# Replacements in a nanobody against ribosomal protein bS6

The target is small ribosomal subunit protein bS6 from Alphaproteobacteria.

Target sequence: MPLYESVIICRQDITKNQLDNIISEFKNLIENENGKILTEEYWGLKNLAYEISKNKKAHYSFIVLETLPEKIDEYERKLRLHEDIIRFMTVRIKSFDGKQSIMIDSNNNEVN

Starting nanobody, numbered sequentially along the chain: EVQLVESGGGLVQAGGSLRLSCVASGITGELSLQAWYRQPPGNERDWVATIFYDIPMYADSVKGRFTVSRDNAKNTLYLQMNSLEPEDTATYYCWDYRNQIWGQGTLVTVSS

Computed backbone of the complex, before any changes:
């Protein structure tokens, strides 16, 4: 089955729990159709190049997934309809080596 | 065999501009996620900007002054740096997600 890179960009005002629920919804959509989630990364709350729907920042989530091309149309249709998703992009790729990106928002804040 | 080579660094006065380039060689497919990081003298490497296909992201410290872009035909990542400040002095590195590699860096010095 083809592989895809997917970025999901959510409005800044949602909580991390709300974001996790949104991402789980779309992961389940893929997995329920015999697809596979190969990696999921949260890149953090990042500046937008320009304001979108009154957001100056947004939550960036990155997913590498495996599914049939015809399932991507329904995936993107549901992304487009979700009120908390302000932008998304899904691109077919040829291979994935399983490595994580350096964009992962590591918590290096030592409380204490 | 894949290599990233940064160029365009140099000495510039505060308020000035520079454009950095990062040429990827040995690439046989599309570039997906690429980033600019910088390492100020005596400090850790800090994230500056990222581009995912055509979606840019920026650190707070550079938002509105720096622009990341990419020319896929030339496999070249750019960083346009405007309104430079002495605090922007650093070695600037590019990074490529698909190939998991760094460039060797280009030095930018901003004098007051």
């Amino acid at each position: 089955m083809p592989l895809y890179e997917s970025v999901i960009i959510c409005r800044q005002d949602i909580t991390k729990n709300q974001l996790d629920n949104i991402i789980s919804e779309f992961k389940n959509l893929i997995e329920n159709e015999n697809g596979k989630i190969l990696t999921e990364e949260y890149w953090g709350l990042k500046n937008l190049a320009y304001e979108i729907s009154k957001n100056k920042k947004a939550h960036y989530s990155f997913i590498v997934l495996e599914t049939l091309p015809e399932k991507i149309d329904e995936y993107e249709r549901k992304l487009r309809l979700h009120e908390d998703i302000i932008r998304f992009m899904t691109v077919r790729i040829k291979s994935f080596d399983g490595k994580q990106s350096i964009m992962i928002d590591s918590n290096n804040n030592e409380v204490n | 065999e894949v290599q990233l080579v940064e160029s365009g660094g140099g000495l510039v006065q505060a308020g000035g501009s520079l454009r950095l380039s990062c040429v990827a060689s040995g690439i046989t497919g599309e570039l997906s996620l690429q980033a600019w990081y910088r390492q100020p003298p005596g400090n850790e490497r800090d994230w500056v900007a990222t581009i995912f296909y055509d979606i840019p992201m920026y650190a707070d410290s550079v938002k509105g002054r720096f622009t990341v872009s990419r020319d896929n035909a030339k496999n070249t990542l750019y960083l346009q740096m405007n309104s430079l400040e002495p605090e922007d002095t650093a070695t600037y590195y590019c990074w490529d997600y698909r190939n998991q590699i760094w460039g060797q860096g280009t030095l930018v010095t901003v004098s007051s």

All structures and binding outcomes here are computed, not measured.

## 1. Position 52

The first mutant changes F to A at position 52, in CDR2, and computed binding goes down sharply. The starting ring lies against target strand residues E5, V7, F62 and M89. A methyl group probably cannot cover that mostly nonpolar patch, and the mutant has no reliable placement. The starting design remains the template.

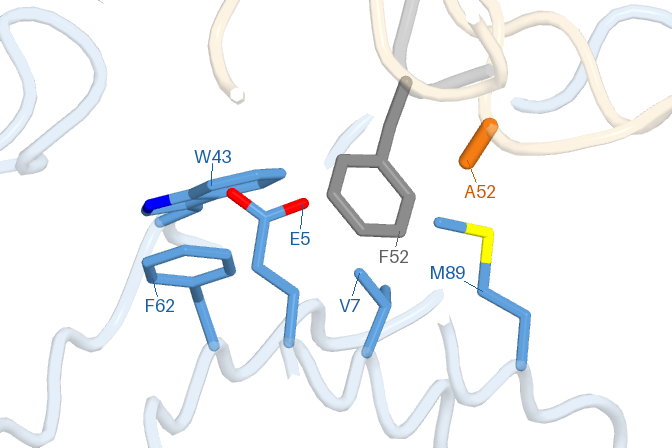
F to A at position 52, with the old side chain gray, the new one orange and target E5, V7, W43, F62 and M89 blue. Here and below, any dashes link polar atoms that lie close in one sampled model; only those that persist from model to model count as bonds in the text.

## 2. Position 100

Q to R at position 100, in CDR3, is strongly disfavored by the calculation. The binder's glutamine rests on target K99 and hydrogen-bonds to the backbone of target Q100. A positive charge beside K99 may be costly in this template, but the predicted complex is too uncertain to tell.

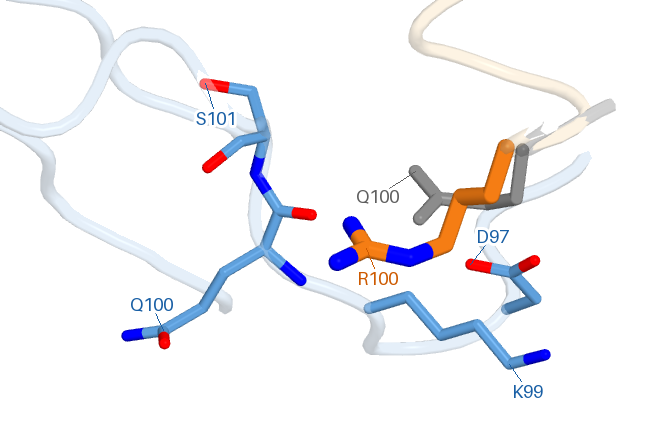
Q to R at position 100, laid onto the template's pose near target D97, K99, Q100 and S101.

## 3. Position 97

With Y to F at position 97, the modelled interaction gets much weaker. This CDR3 tyrosine touches target F62, Q100 and S101 and hydrogen-bonds to the K99 backbone. Removing only its hydroxyl leaves no dependable pose, which suggests that a polar link to this target loop matters.

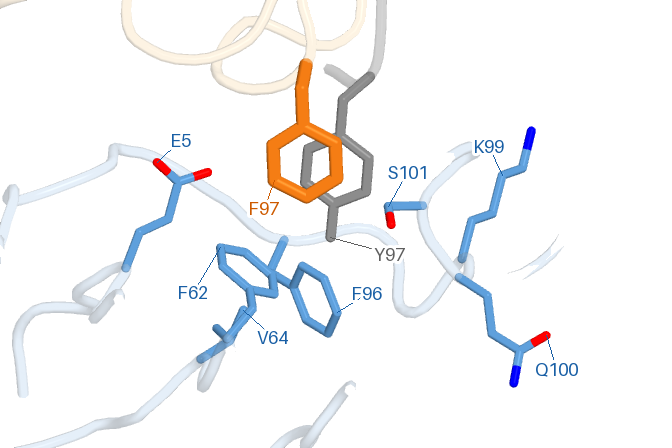
Y to F at position 97, among target F62, K99, Q100 and S101.

## 4. Positions 33 and 54

This mutant combines L to I at position 33 with D to Y at position 54, and comes out behind in the prediction. In CDR1, I33 keeps the contact with target W43 and adds F62. In CDR2, Y54 lies against target M89 but gives up the salt bridge to R87. Losing that charge pair may outweigh the added packing, though other contacts also shift and neither replacement is tested alone.

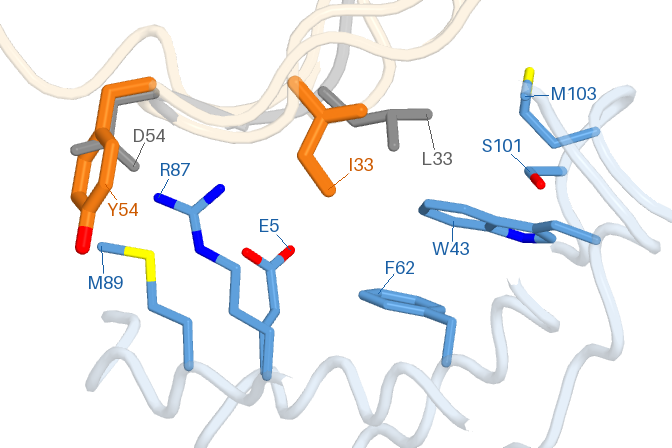
L to I at position 33 and D to Y at position 54, with target W43, F62, R87 and M89.

## 5. Positions 55 and 97

Pairing I to L at position 55 with Y to W at position 97 is computed to be unfavorable. L55 retains target I9, R87 and M89 and also reaches V7. W97 touches target E5, F62, F96 and S101, but binder positions 97 and 100 both lose their hydrogen bonds to the target backbone. The new packing may be a poor exchange for those bonds.

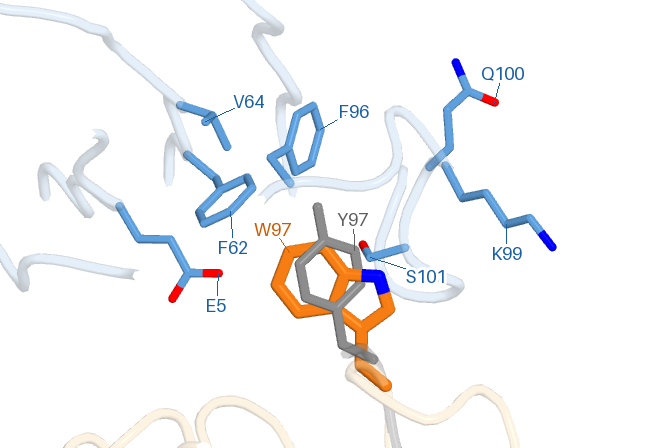
Y to W at position 97, near target E5, F62, F96, K99 and S101.

## 6. Position 95

After W to R at position 95, computed binding goes down steeply. The template's CDR3 indole sits against target S101 and I102, whereas the mutant cannot be placed with confidence. A flexible, charged side chain is probably a poor cover for the nonpolar I102.

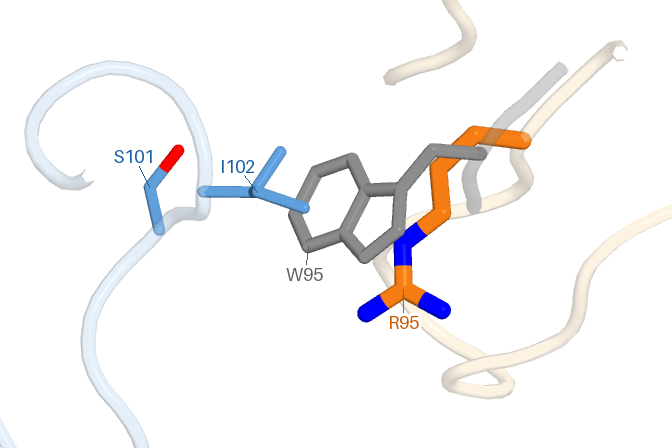
W to R at position 95, beside target S101 and I102.

## 7. Positions 33 and 97

L to K at position 33 together with Y to I at position 97 makes the modelled interaction weaker. The nanobody docks differently: K33 trades packing on target W43 for a salt bridge to E5, and I97 only grazes target V111 and N112, having lost the tyrosine's contacts. With the whole pose changed, neither replacement can be singled out.

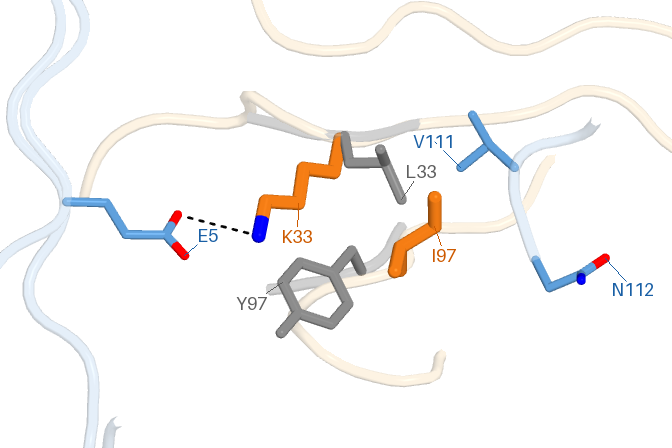
L to K at position 33 and Y to I at position 97, with the old binder laid onto the new pose near target E5, V111 and N112.

## 8. Positions 57 and 100

The mutant with M to V at position 57 and Q to E at position 100 comes out far behind in the prediction. No trustworthy complex emerges. In the template, M57 of CDR2 stretches across target W43, K46 and Y60, which valine may be too short to reach. E100 could also disturb the glutamine's bond to the target backbone.

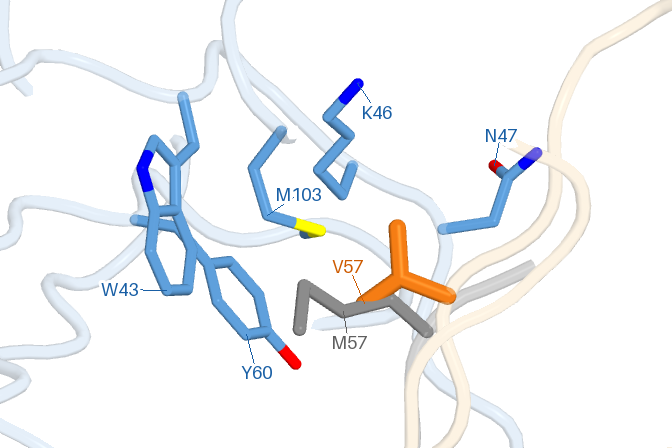
M to V at position 57, among target W43, K46 and Y60.

## 9. Positions 32 and 33

S to N at position 32 plus L to S at position 33 is computed to be highly unfavorable. In the template, S32 hydrogen-bonds to target E5 and L33 leans on target W43. A small polar serine would probably lose that hydrophobic contact, but the mutant's pose is unresolved and either replacement could contribute. The template is still the starting design.

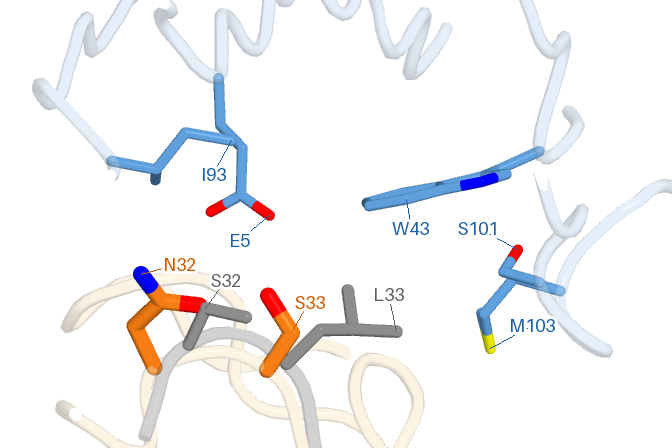
S to N at position 32 and L to S at position 33, laid onto the template's pose near target E5 and W43.

## 10. Positions 55 and 58

With I to L at position 55 and Y to F at position 58, computed binding goes up. L55 stays against target R87 and M89 but leaves I9. F58 keeps the contacts with target A49 and N47 and adds a backbone-to-backbone hydrogen bond with N47. CDR2 may sit better along this target edge, although the two effects cannot be separated. This mutant becomes the template.

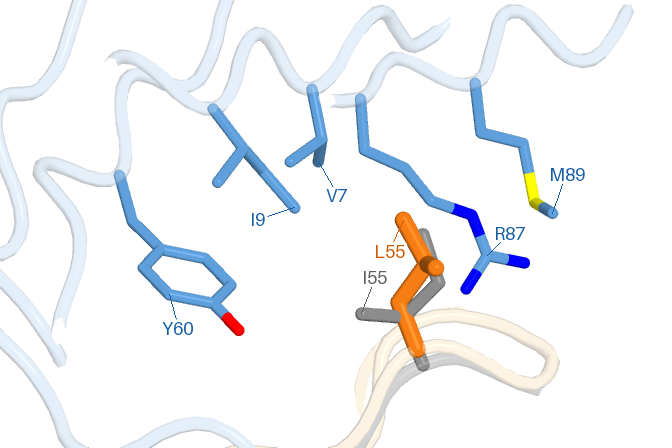
I to L at position 55, near target V7, I9, R87 and M89.

## 11. Position 100

On the new template, Q to R at position 100 is disfavored by the calculation. Arginine keeps the glutamine's contacts and adds a salt bridge to target D97 and a hydrogen bond to the K99 backbone. However, its charge lies close to that of K99, and binder S32 and W95 lose their respective contacts with target E5 and S101. These costs may exceed the gains, and the glutamine stays.

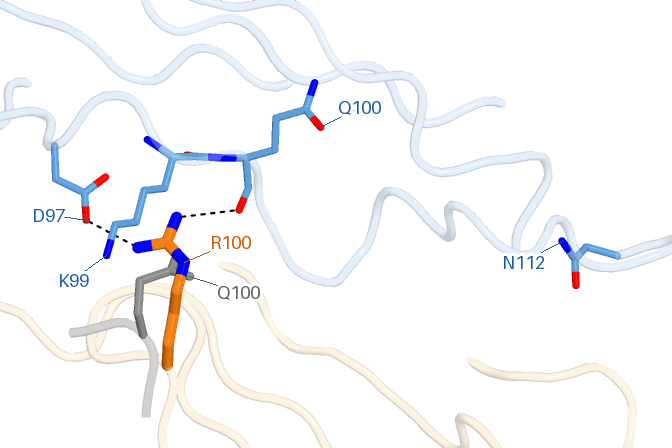
Q to R at position 100, with target D97, K99, Q100 and N112.

## 12. Position 57

M to I at position 57 makes the modelled interaction far weaker. Methionine's contacts with target W43, K46 and Y60 give way to an uncertain pose. Isoleucine, like the valine in mutant 8, is hydrophobic but branches near the backbone, so this site probably needs methionine's reach and flexibility.

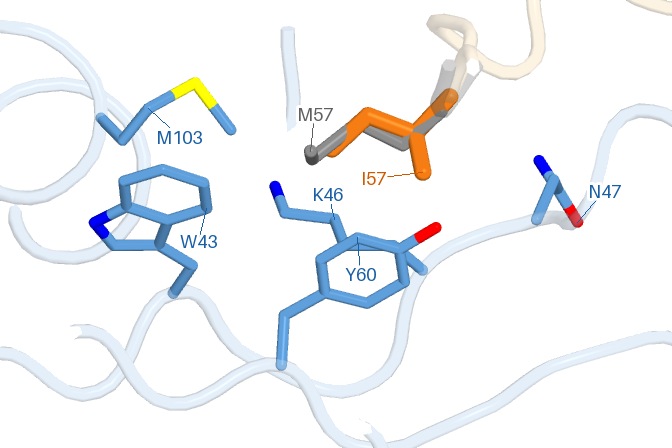
M to I at position 57, beside target W43, K46 and Y60.

## 13. Positions 52 and 97

Combining F to Y at position 52 with Y to E at position 97 is favored by the calculation. Y52 keeps a ring on target V7, F62 and M89, adds W43 and hydrogen-bonds to E5. E97 sheds most of the tyrosine's packing but still touches target S101, and bonds to the backbone of I102 instead of K99.

Elsewhere, binder S32 and Q100 lose their hydrogen bonds and W95 leaves target S101. The new bonds plausibly compensate, with E97 supplying a polar link that F97 could not. Both replacements enter the template, with their separate contributions unknown.

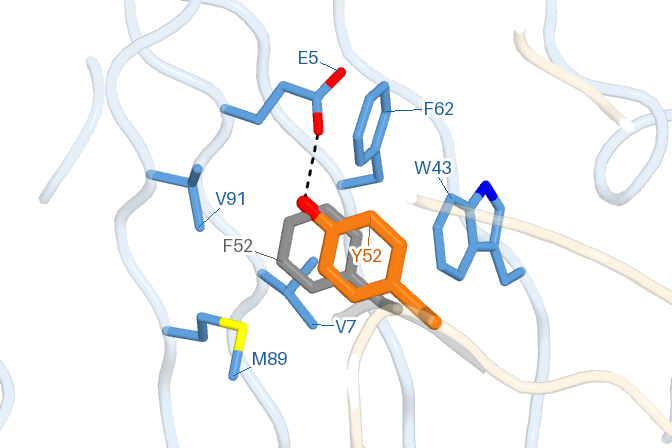
F to Y at position 52, among target E5, V7, W43, F62 and M89.

## 14. Positions 52 and 58

Y to T at position 52 and F to H at position 58 together send computed binding far down. The mutant has no credible docking. Threonine, like alanine earlier, removes the ring from the patch around target V7, F62 and M89, a likely cause. The more polar histidine may also suit target A49 less well than phenylalanine does.

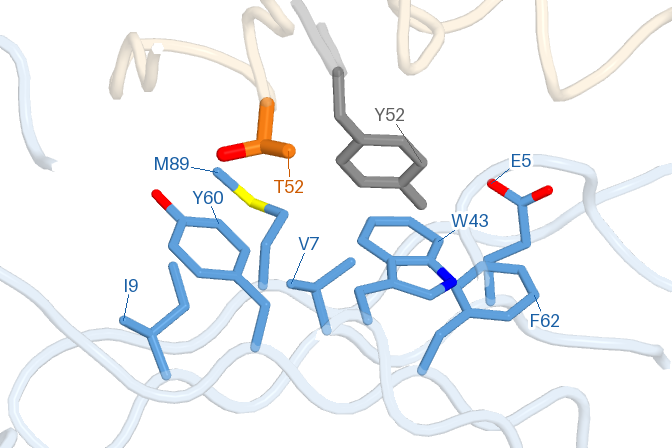
Y to T at position 52, near target E5, V7, W43, F62 and M89.

## 15. Positions 33 and 55

The pair L to V at position 33 and L to Y at position 55 is heavily disfavored by the calculation. Valine may fall short of target W43, and tyrosine may crowd the space leucine fills beside target R87 and M89. Without a reliable structure, both remain guesses.

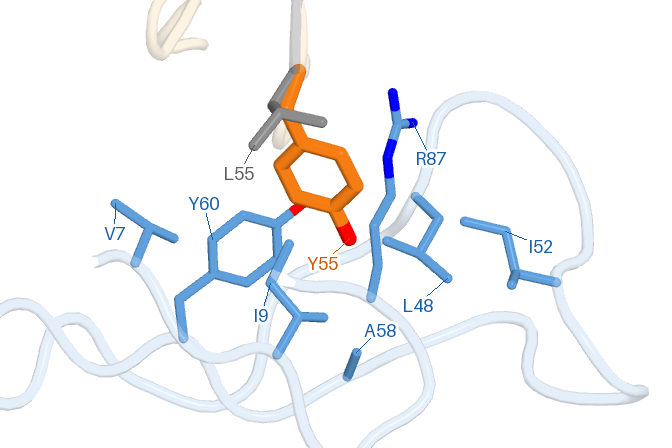
L to Y at position 55, laid onto the template's pose near target V7, I9, Y60 and R87.

## 16. Positions 53 and 58

A mutant carrying Y to W at position 53 and F to Y at position 58 comes out far behind in the prediction. Its placement is uncertain. Y53 lies on target M89 and V91, where a larger indole may not fit. Earlier designs dock with Y58, so W53 is the likelier cause, though it is not tested alone.

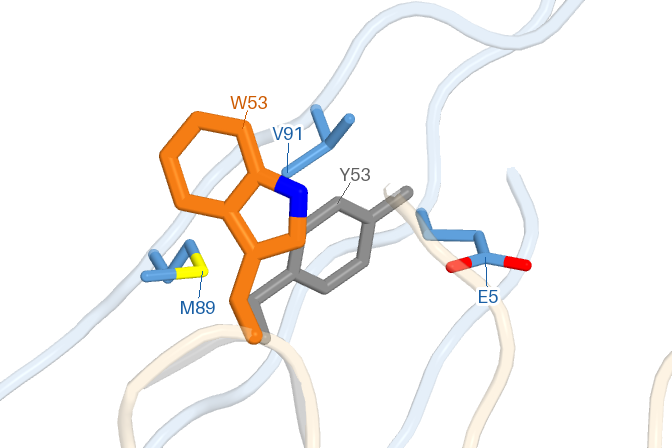
Y to W at position 53, laid onto the template's pose beside target E5, M89 and V91.

## 17. Position 100

When Q to R at position 100 is made on the template from mutant 13, the modelled interaction gets stronger. Here the glutamine only brushes target K99. Arginine lies along K99, forms a salt bridge with target D97 and hydrogen-bonds to the backbone of target K99 and Q100, while binder E97 gains a hydrogen bond to target S101. Compared with mutants 2 and 11, there is less to lose, and E97 may offset the added positive charge. The replacement is kept.

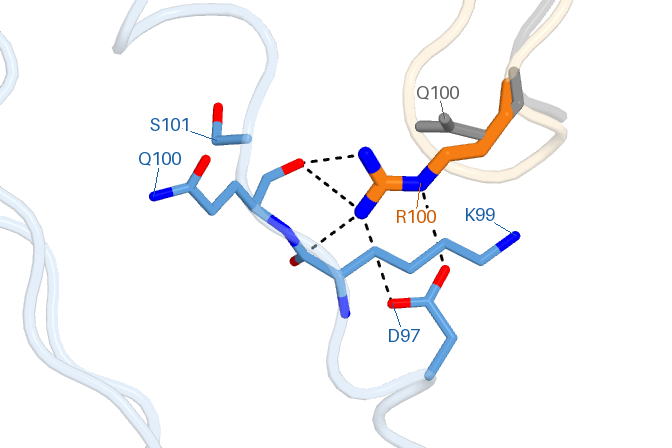
Q to R at position 100, near target D97, K99, Q100 and S101.

## What the predictions favor

Mutant 17 is the best design and comes out far ahead of the start in the prediction. It carries Y52, L55, F58, E97 and R100.

Final sequence: EVQLVESGGGLVQAGGSLRLSCVASGITGELSLQAWYRQPPGNERDWVATIYYDLPMFADSVKGRFTVSRDNAKNTLYLQMNSLEPEDTATYYCWDERNRIWGQGTLVTVSS

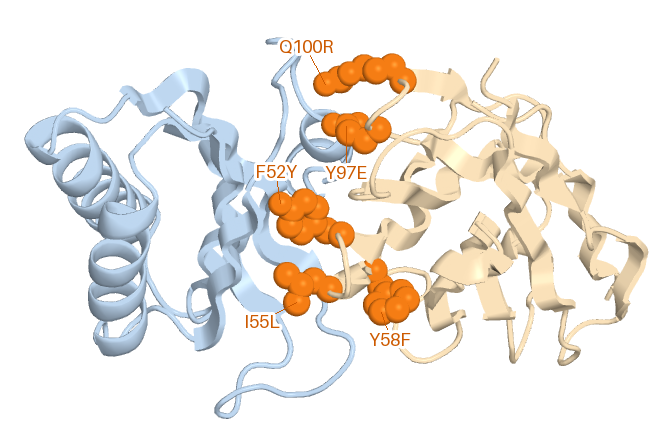
The whole final complex, with the target pale blue, the binder pale orange and side chains that differ from the start as orange spheres.

Against the target's strands, the predictions favor a closely fitted, mostly hydrophobic CDR2. Binder position 52 needs an aromatic ring over target V7, F62 and M89, with tyrosine also bonding to E5, and position 57 suits a long, unbranched methionine. The best design also has Y53, L55 and F58 for packing, L33 against target W43 and an acidic D54 facing target R87.

Along the target loop from D97 to S101 and the adjoining I102, they favor tryptophan at binder position 95 and a side chain at 97 that hydrogen-bonds to the target backbone. Arginine at 100 pairs with target D97, but is favored only once Y52 and E97 are present.

The calculations argue against small residues at 52, early branching at 57, arginine at 95 and phenylalanine at 97. Paired mutants add more tentative warnings against larger rings at 53 or 55, shorter side chains at 33 and loss of the negative charge at 54.